Substitutions in an antibody Fv against a HicB family antitoxin

The target is a type II toxin-antitoxin system HicB family antitoxin from a Thermoleophilaceae bacterium.

Target sequence (its residues appear below without a chain label): MTYTAVITAGDDGWFCAQVPEVPGAISQGRTLGEARVNVEEALRLALEWRIAEGETPPEPVGVTVSQVTVTSS

Starting Fv (its residues are labelled VH or VL and numbered sequentially along each chain): VH: EVQLVESGGGLVQPGGSLRLSCAASGFTFSGSYMHWVRQAPGKGLEWVASIRVSRGRTYYADSVKGRFTISADTSKNTAYLQMNSLRAEDTAVYYCARDQFDDDYSPLLGMGYWGQGTLVTVSS VL: DIQMTQSPSSLSASVGDRVTITCRASQDISSFLAWYQQKPGKAPKLLIYSAFMLQSGVPSRFSGSRSGTDFTLTISSLQPEDFATYYCQQVAYFRSPGTFGQGTKVEIK

Computed backbone of the complex, before any changes:
Amino acid sequence: MTYTAVITAGDDGWFCAQVPEVPGAISQGRTLGEARVNVEEALRLALEWRIAEGETPPEPVGVTVSQVTVTSS
Amino acid sequence: EVQLVESGGGLVQPGGSLRLSCAASGFTFSGSYMHWVRQAPGKGLEWVASIRVSRGRTYYADSVKGRFTISADTSKNTAYLQMNSLRAEDTAVYYCARDQFDDDYSPLLGMGYWGQGTLVTVSS
Amino acid sequence: DIQMTQSPSSLSASVGDRVTITCRASQDISSFLAWYQQKPGKAPKLLIYSAFMLQSGVPSRFSGSRSGTDFTLTISSLQPEDFATYYCQQVAYFRSPGTFGQGTKVEIK
């Protein structure tokens, strides 16, 4: 199964990675590549935990990226 | 702000019972794992019990199975530890803790928030 | 059950030293490992979760790493406020009871 990873630059030079399709699958790394590898591990942990809790893992239904502009104070 | 306040500790004779309470505020209690961890005088940390509040699913250390019961009351935002058949080796400071996230969909990752502890002494 | 073997049990170090504390799990726990700091008379404080994720508010001199079932907490340059006892914990409660290492006391030399 293939899920979507989203990686963003965080504070202190860290990259934060998350899998929007599986809430709770989040990680970080010092480089973009490290963050990607780490979030794959976090995803496996989150899916394993959901199965152990008797839940059906979320399906990889895809992620749509859109820009939203905020213009107020 | 996350706050956890333990109460109910005290002196009890072997074979006796106590009920510890952990009053919680500042987070989504029903979306949390709650934990009890104890520390005997001069010793390290020992995990005792955990509960997934939303599902009522419980976990216990072997040393307390059958004697201790963890529970939660979402109407009072309070976790409990019922301790029966107490032994001298149960003497410890008991900490209440919450897992890192309160969103009911994050895996267990670590105990991010802790109370001050309550002392339980089991002595003749 | 999964045993967590923490080493050393104590160490003496000076301000500025690099300190390394190790935890070994008796079987695979993936990255279900947390590190805590505890000062006398105080509750433990979470430093690192998921083996390498720094908790908010924890200084960047702390870091965690993993190689198989071996986990390491590193303090790159020890500060006066870092003299404390450190614990690891496996948190895969759904596989095995959550267990702590026996602790590592870091003392001033």

Nothing here is measured; all structures and binding effects are computational predictions.

1. Problem: VH R52 packs against the target's W49 and E53 and forms salt bridges with E53 and E55. VL S31 hydrogen-bonds to E41. Would you expect R to H at VH position 52, with S to K at VL position 31, to help the binder engage the target? Solution: No, the pair is predicted to hinder engagement, so the starting design stays. No reliable pose emerges. Shorter, mostly neutral histidine probably cannot replace arginine's salt bridges, though the lysine may also contribute.

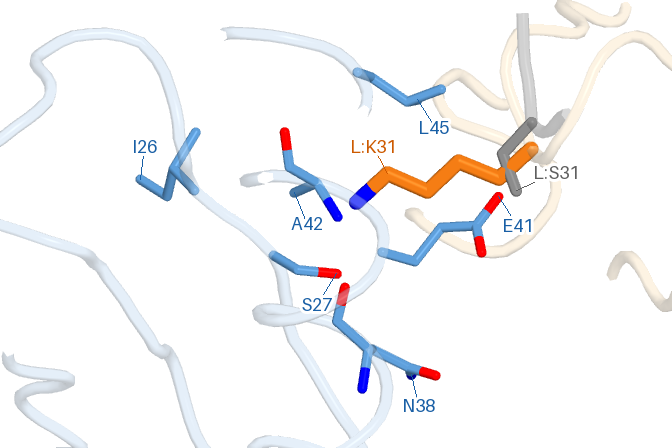
S to K at VL position 31, overlaid on the earlier pose near target N38, E41 and L45, with the old side chain gray, the new one orange and target residues blue. Here and below, any dashes link polar atoms that lie close in one sampled model; some don't hold up in repeat predictions, and the text doesn't count them.

2. Problem: VH S106 grazes G24 and W49, and VL D28 has no stable contact. Do S to T at VH position 106 and D to E at VL position 28 make a weaker binder? Solution: No, predicted binding is about the same, and neither is kept. VH T106 brushes P23 and R50, while VL E28 lies near the similarly charged E41. Gains and losses elsewhere may offset each other.

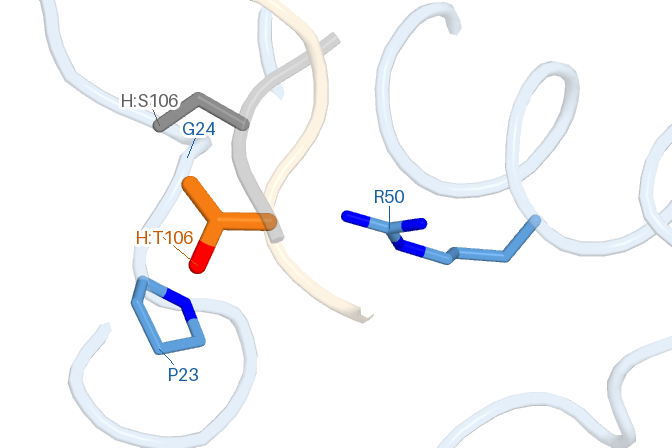
S to T at VH position 106, with target P23, G24 and R50.

3. Problem: VH Y105 rests on P23, VH S106 grazes G24 and W49, and VL Y93 has no lasting contact. Do Y to D at VH position 105, S to T at VH position 106 and Y to I at VL position 93 compromise recognition? Solution: No, predicted recognition improves, and all three carry forward. VH D105 still touches P23 and adds a salt bridge and a backbone hydrogen bond with R50. VH T106 touches only lightly and VL I93 makes no stable contact, so engaging R50 is the likeliest benefit.

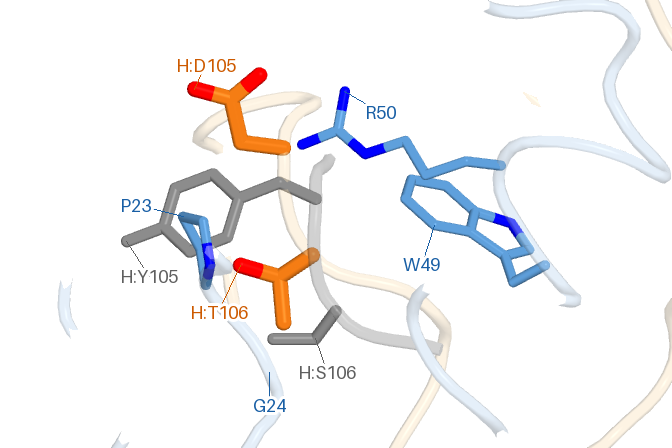
Y to D at VH position 105 and S to T at VH position 106, with target P23, G24, W49 and R50.

4. Problem: VL S30 lies against E41 and L45, VL F32 against L45, and VL F94 against L45, E48, W49 and A52. Do S to F at VL position 30, F to Y at VL position 32 and F to L at VL position 94 make a better binder than the best design so far? Solution: No, a far worse one is predicted, and it is discarded. The model cannot place it with confidence. All three positions face the same target helix, so crowding or lost aromatic packing could be responsible.

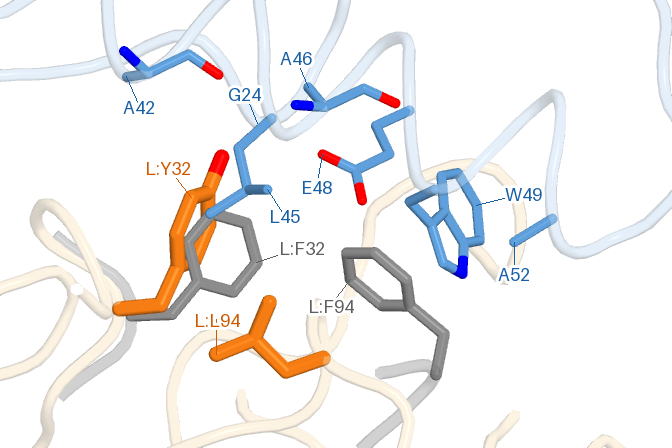
F to L at VL position 94 and F to Y at VL position 32, overlaid on the earlier pose near target L45, E48 and W49.

5. Problem: VH L109 skims G24 and I26, while VL F94 covers L45, E48, W49 and A52. Which way does affinity move with L to N at VH position 109 and F to L at VL position 94? Solution: Sharply downward in the prediction, so neither is kept. Again there is no dependable pose. Sharing a substitution with variant 4 suggests that leucine is a poor replacement for the ring at VL position 94, although it is never tested alone.

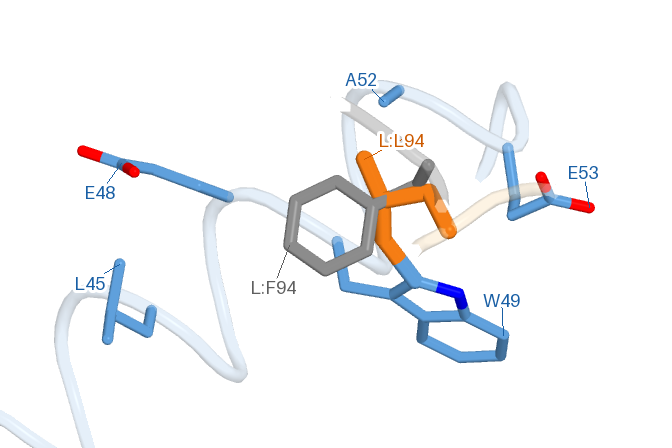
F to L at VL position 94, with target L45, E48, W49 and A52.

6. Problem: VH R57 forms a salt bridge with E53, and VL F94 sits on the helix around W49. Would you expect R to S at VH position 57 and F to P at VL position 94 to help engagement? Solution: No, they are predicted to hinder it greatly, and variant 3 remains the best design so far. The pose is uncertain. Proline removes the aromatic ring and constrains the loop, a plausible cause that cannot be separated here from the serine.

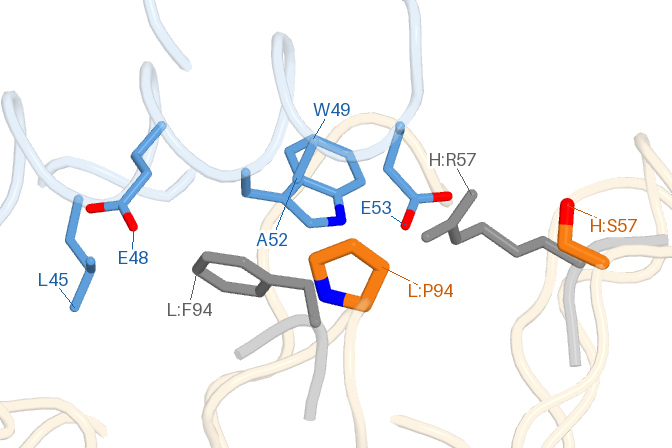
F to P at VL position 94 and R to S at VH position 57, overlaid on the earlier pose near target W49, A52 and E53.

7. Problem: VH Y33 hydrogen-bonds to W49, VH D105 engages P23 and R50, and VL F52 leans on Q28. Do Y to W at VH position 33, D to N at VH position 105 and F to Y at VL position 52 weaken binding? Solution: Yes, predicted binding is weaker, and the variant is dropped. VH W33 packs on W49 without the hydrogen bond, and VH N105 retains only the backbone bond with R50. VL Y52 gains contact with S27 and a hydrogen bond to N38, apparently too little to compensate.

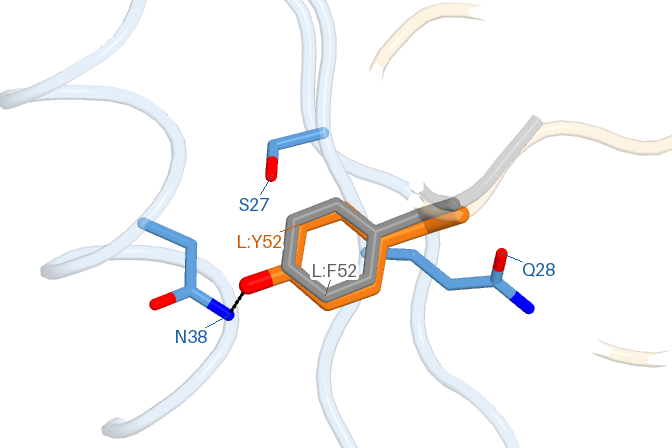
F to Y at VL position 52, with target S27, Q28 and N38.

8. Problem: VH L108 has no stable contact, and VL S30 lies against E41 and L45. Do L to P at VH position 108 and S to A at VL position 30 compromise recognition? Solution: No, recognition is predicted to improve, and both are kept. VH P108 now packs on W49, and VL A30 preserves the serine's contacts. Proline may stiffen the loop against the tryptophan, while alanine may suit the greasy L45.

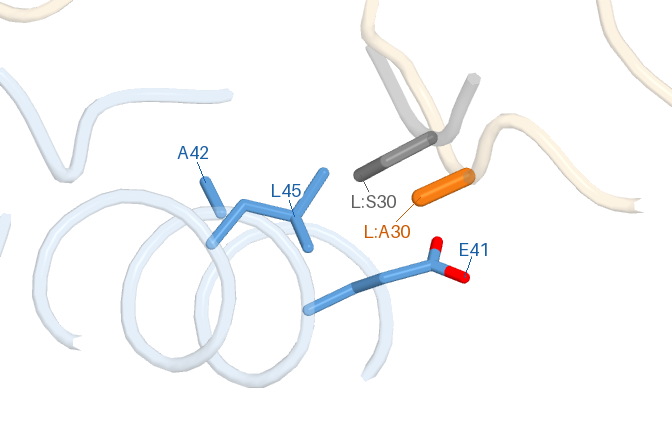
S to A at VL position 30, with target E41, A42 and L45.

9. Problem: VH P107 packs on A46 and W49, VL D28 sits near the like-charged E41, and VL V91 has no steady contact. Do P to I at VH position 107, D to E at VL position 28 and V to A at VL position 91 make a better binder? Solution: No, the prediction is a worse one, and none is kept. VH I107 trades A46 for G24, VL E28 leaves the charge repulsion in place, and VL A91 stays out of contact. Losing proline may loosen the loop.

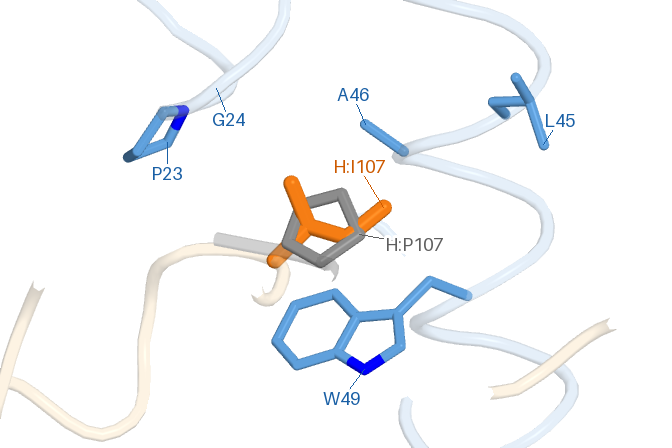
P to I at VH position 107, with target G24, A46 and W49.

10. Problem: VH P107 contacts A46 and W49, while VL V91 and VL P97 make no stable contact. Where does affinity go with P to I at VH position 107, V to A at VL position 91 and P to S at VL position 97? Solution: Predicted affinity goes down, so variant 8 stays. VH I107 reaches G24, L45 and W49 but again loses A46, and neither new VL residue engages the target. Wider contact may not replace proline's shape, though VL A91 is also shared with variant 9.

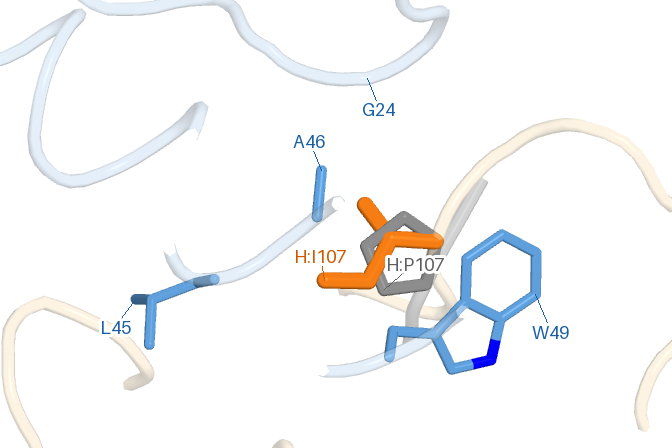
P to I at VH position 107, with target G24, L45, A46 and W49.

11. Problem: VH D105 and VL R95 form salt bridges with R50 and E48 respectively, and VL I29 has no lasting contact. Would you expect D to E at VH position 105, I to V at VL position 29 and R to I at VL position 95 to help engagement? Solution: No, predicted engagement seems unaffected, and none is adopted. VH E105 keeps the P23 contact and the backbone bond with R50, VL V29 grazes L45, and VL I95 grazes L45 and E48. Both salt bridges disappear, suggesting that neither is essential.

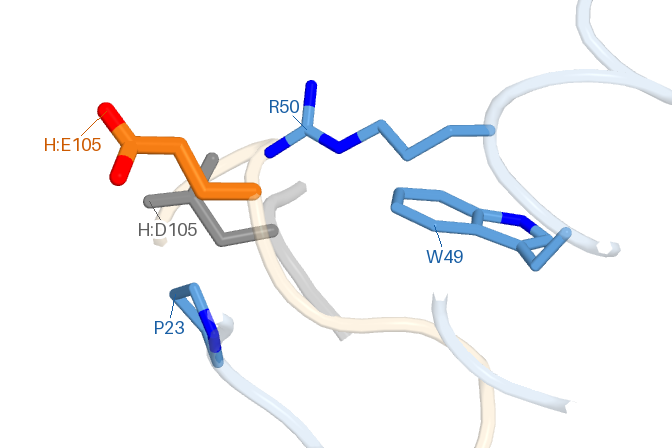
D to E at VH position 105, with target P23, W49 and R50.

12. Problem: VH R52 bridges E53 and E55 and, like VH P108, packs on W49. VL F32 rests on L45. Do R to K at VH position 52, P to Y at VH position 108 and F to L at VL position 32 make a weaker binder? Solution: Yes, far weaker by prediction, and all are rejected. No trustworthy pose is found. Lysine keeps the charge but lacks arginine's flat, forked tip; a bulkier loop residue or the lost phenyl ring could matter as much.

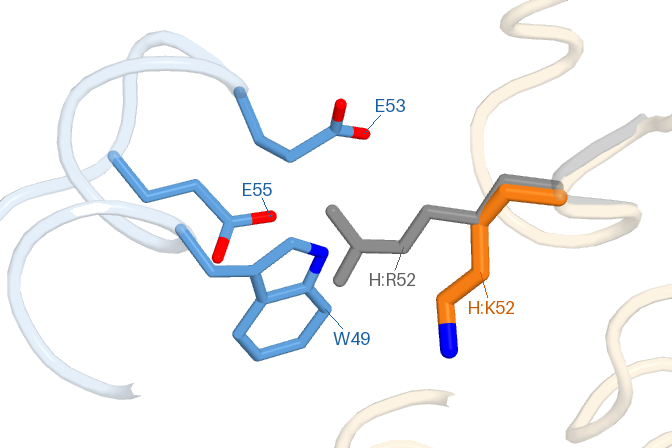
R to K at VH position 52, overlaid on the earlier pose near target W49, E53 and E55.

13. Problem: VH R55 forms a salt bridge with E55, VL S31 brushes E41 and L45, and VL F94 covers E48, W49 and A52. Do R to L at VH position 55, S to G at VL position 31 and F to M at VL position 94 compromise recognition? Solution: Yes, predicted recognition suffers, and none is kept. VH L55 only grazes E53, VL G31 loses contact, and VL M94 holds W49 and A52 but not E48. Lost charge pairing and reduced packing probably both cost something.

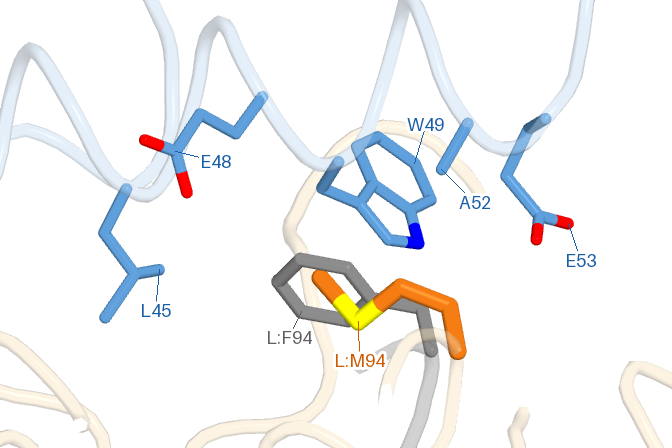
F to M at VL position 94, with target E48, W49 and A52.

14. Problem: VH F101 has no stable contact, and VH P107 sits on A46 and W49. Do F to S at VH position 101 and P to I at VH position 107 make a better binder? Solution: No, a much worse one is predicted, and it is set aside. VH S101 stays out of contact, VH I107 keeps only W49, and VH D105 and VH T106 lose their packing on P23 and G24. The phenylalanine may support the loop from within.

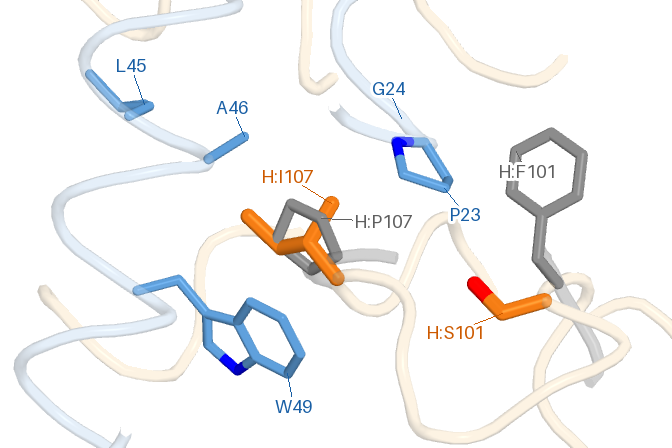
P to I at VH position 107 and F to S at VH position 101, with target P23, G24, A46 and W49.

15. Problem: VH R52 touches W49 and pairs with E53 and E55, while VL F32 lies on L45. Which way does affinity move with R to L at VH position 52 and F to V at VL position 32? Solution: Steeply downward in the model, so variant 8 stands. VH L52 merely packs on E53, while VL V32 still reaches L45. The lost salt bridges are the likelier cause, consistent with variants 1 and 12.

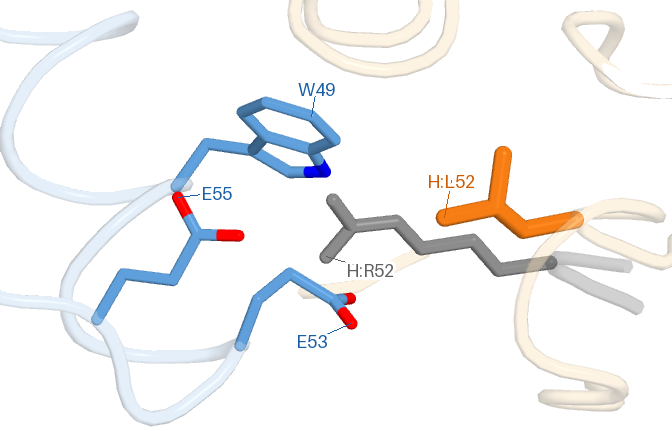
R to L at VH position 52, with target W49, E53 and E55.

16. Problem: VH R57 and VH D105 form salt bridges with E53 and R50 respectively, and VL A92 has no steady contact. Would you expect R to S at VH position 57, D to N at VH position 105 and A to L at VL position 92 to help engagement? Solution: Yes, they are predicted to help, and all carry forward. VH S57 hydrogen-bonds to E53, VH N105 bonds with R50 through both side chain and backbone, and VL L92 packs on L45. Neutral hydrogen bonds seem sufficient here, and leucine adds hydrophobic contact. This shifts suspicion in variants 6 and 7 toward their other substitutions.

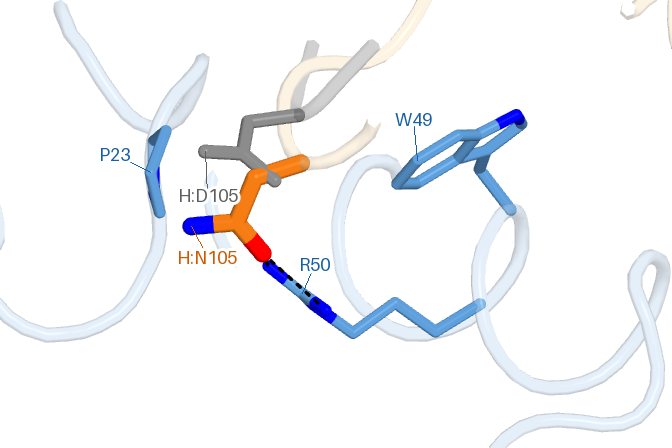
D to N at VH position 105, with target P23, W49 and R50.

17. Problem: VL D28 sits near the like-charged E41, and VL F94 packs on E48, W49 and A52. Do D to N at VL position 28 and F to W at VL position 94 make a weaker binder? Solution: No, a stronger one is predicted, and both are kept. VL N28 replaces repulsion with a hydrogen bond to E41. VL W94 gives up A52 but packs on E48 and W49 and hydrogen-bonds to the backbone of L45. Either could explain the gain.

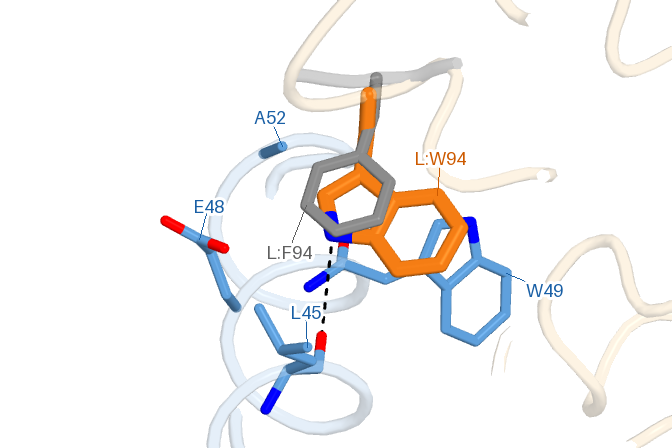
F to W at VL position 94, with target L45, E48, W49 and A52.

18. Problem: VH Y33 hydrogen-bonds to W49 and E53, VH Y59 bonds to E53, and VL L92 packs on L45. Do Y to D at VH position 33, Y to K at VH position 59 and L to R at VL position 92 compromise recognition? Solution: Yes, severely in the prediction, and none is kept. VH D33 and VH K59 make no stable contact. VL R92 still touches L45, but VL W94 loses its backbone bond there. Removing both tyrosines probably breaks up the network around E53.

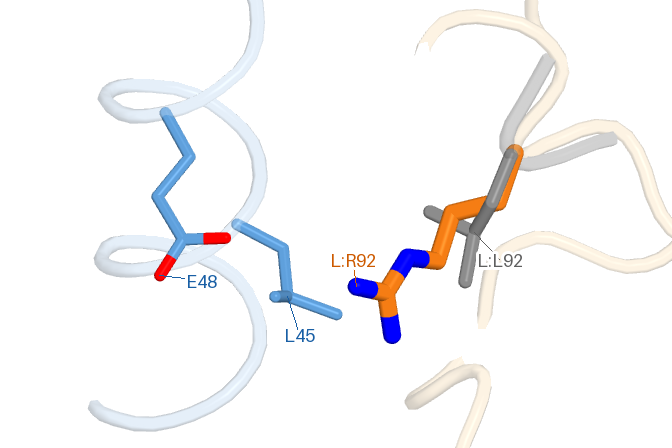
L to R at VL position 92, with target L45 and E48.

The best design overall is variant 17, which incorporates variants 3, 8 and 16. It has a confidently modelled interface and is predicted to bind far better than the starting design.

Final Fv: VH: EVQLVESGGGLVQPGGSLRLSCAASGFTFSGSYMHWVRQAPGKGLEWVASIRVSRGSTYYADSVKGRFTISADTSKNTAYLQMNSLRAEDTAVYYCARDQFDDDNTPPLGMGYWGQGTLVTVSS VL: DIQMTQSPSSLSASVGDRVTITCRASQNIASFLAWYQQKPGKAPKLLIYSAFMLQSGVPSRFSGSRSGTDFTLTISSLQPEDFATYYCQQVLIWRSPGTFGQGTKVEIK

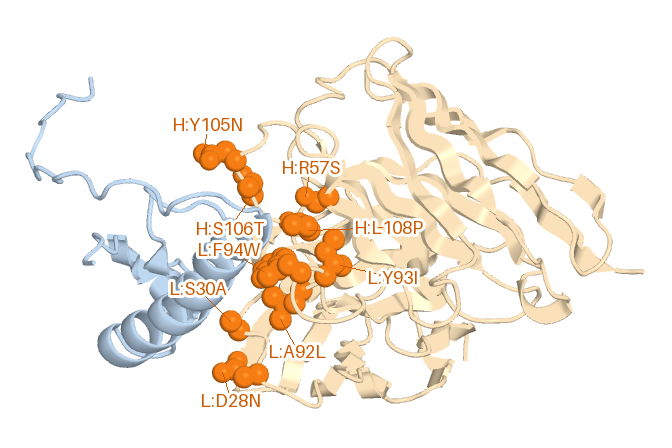
The final complex, with the target pale blue, the binder pale orange and side chains that differ from the start as orange spheres.

The predictions favor a binder that grips the target helix around L45 and W49 and pairs with the acidic E53 and E55. For the helix, they favor a large aromatic at VL position 94, hydrophobic VL F32 and VL L92, a small VL A30, and prolines at VH positions 107 and 108. For the acids, they favor arginines at VH positions 52 and 55, with hydroxyl groups from VH Y33, VH S57 and VH Y59 around E53. Neutral asparagines suit VH position 105, facing R50, and VL position 28, facing E41.

The predictions argue against replacing VH R52 or VH Y33, placing isoleucine at VH position 107, removing the aromatic ring at VL position 94, or leaving an acid beside E41. Since every variant combines substitutions, these preferences are inferences, firmest where several variants agree.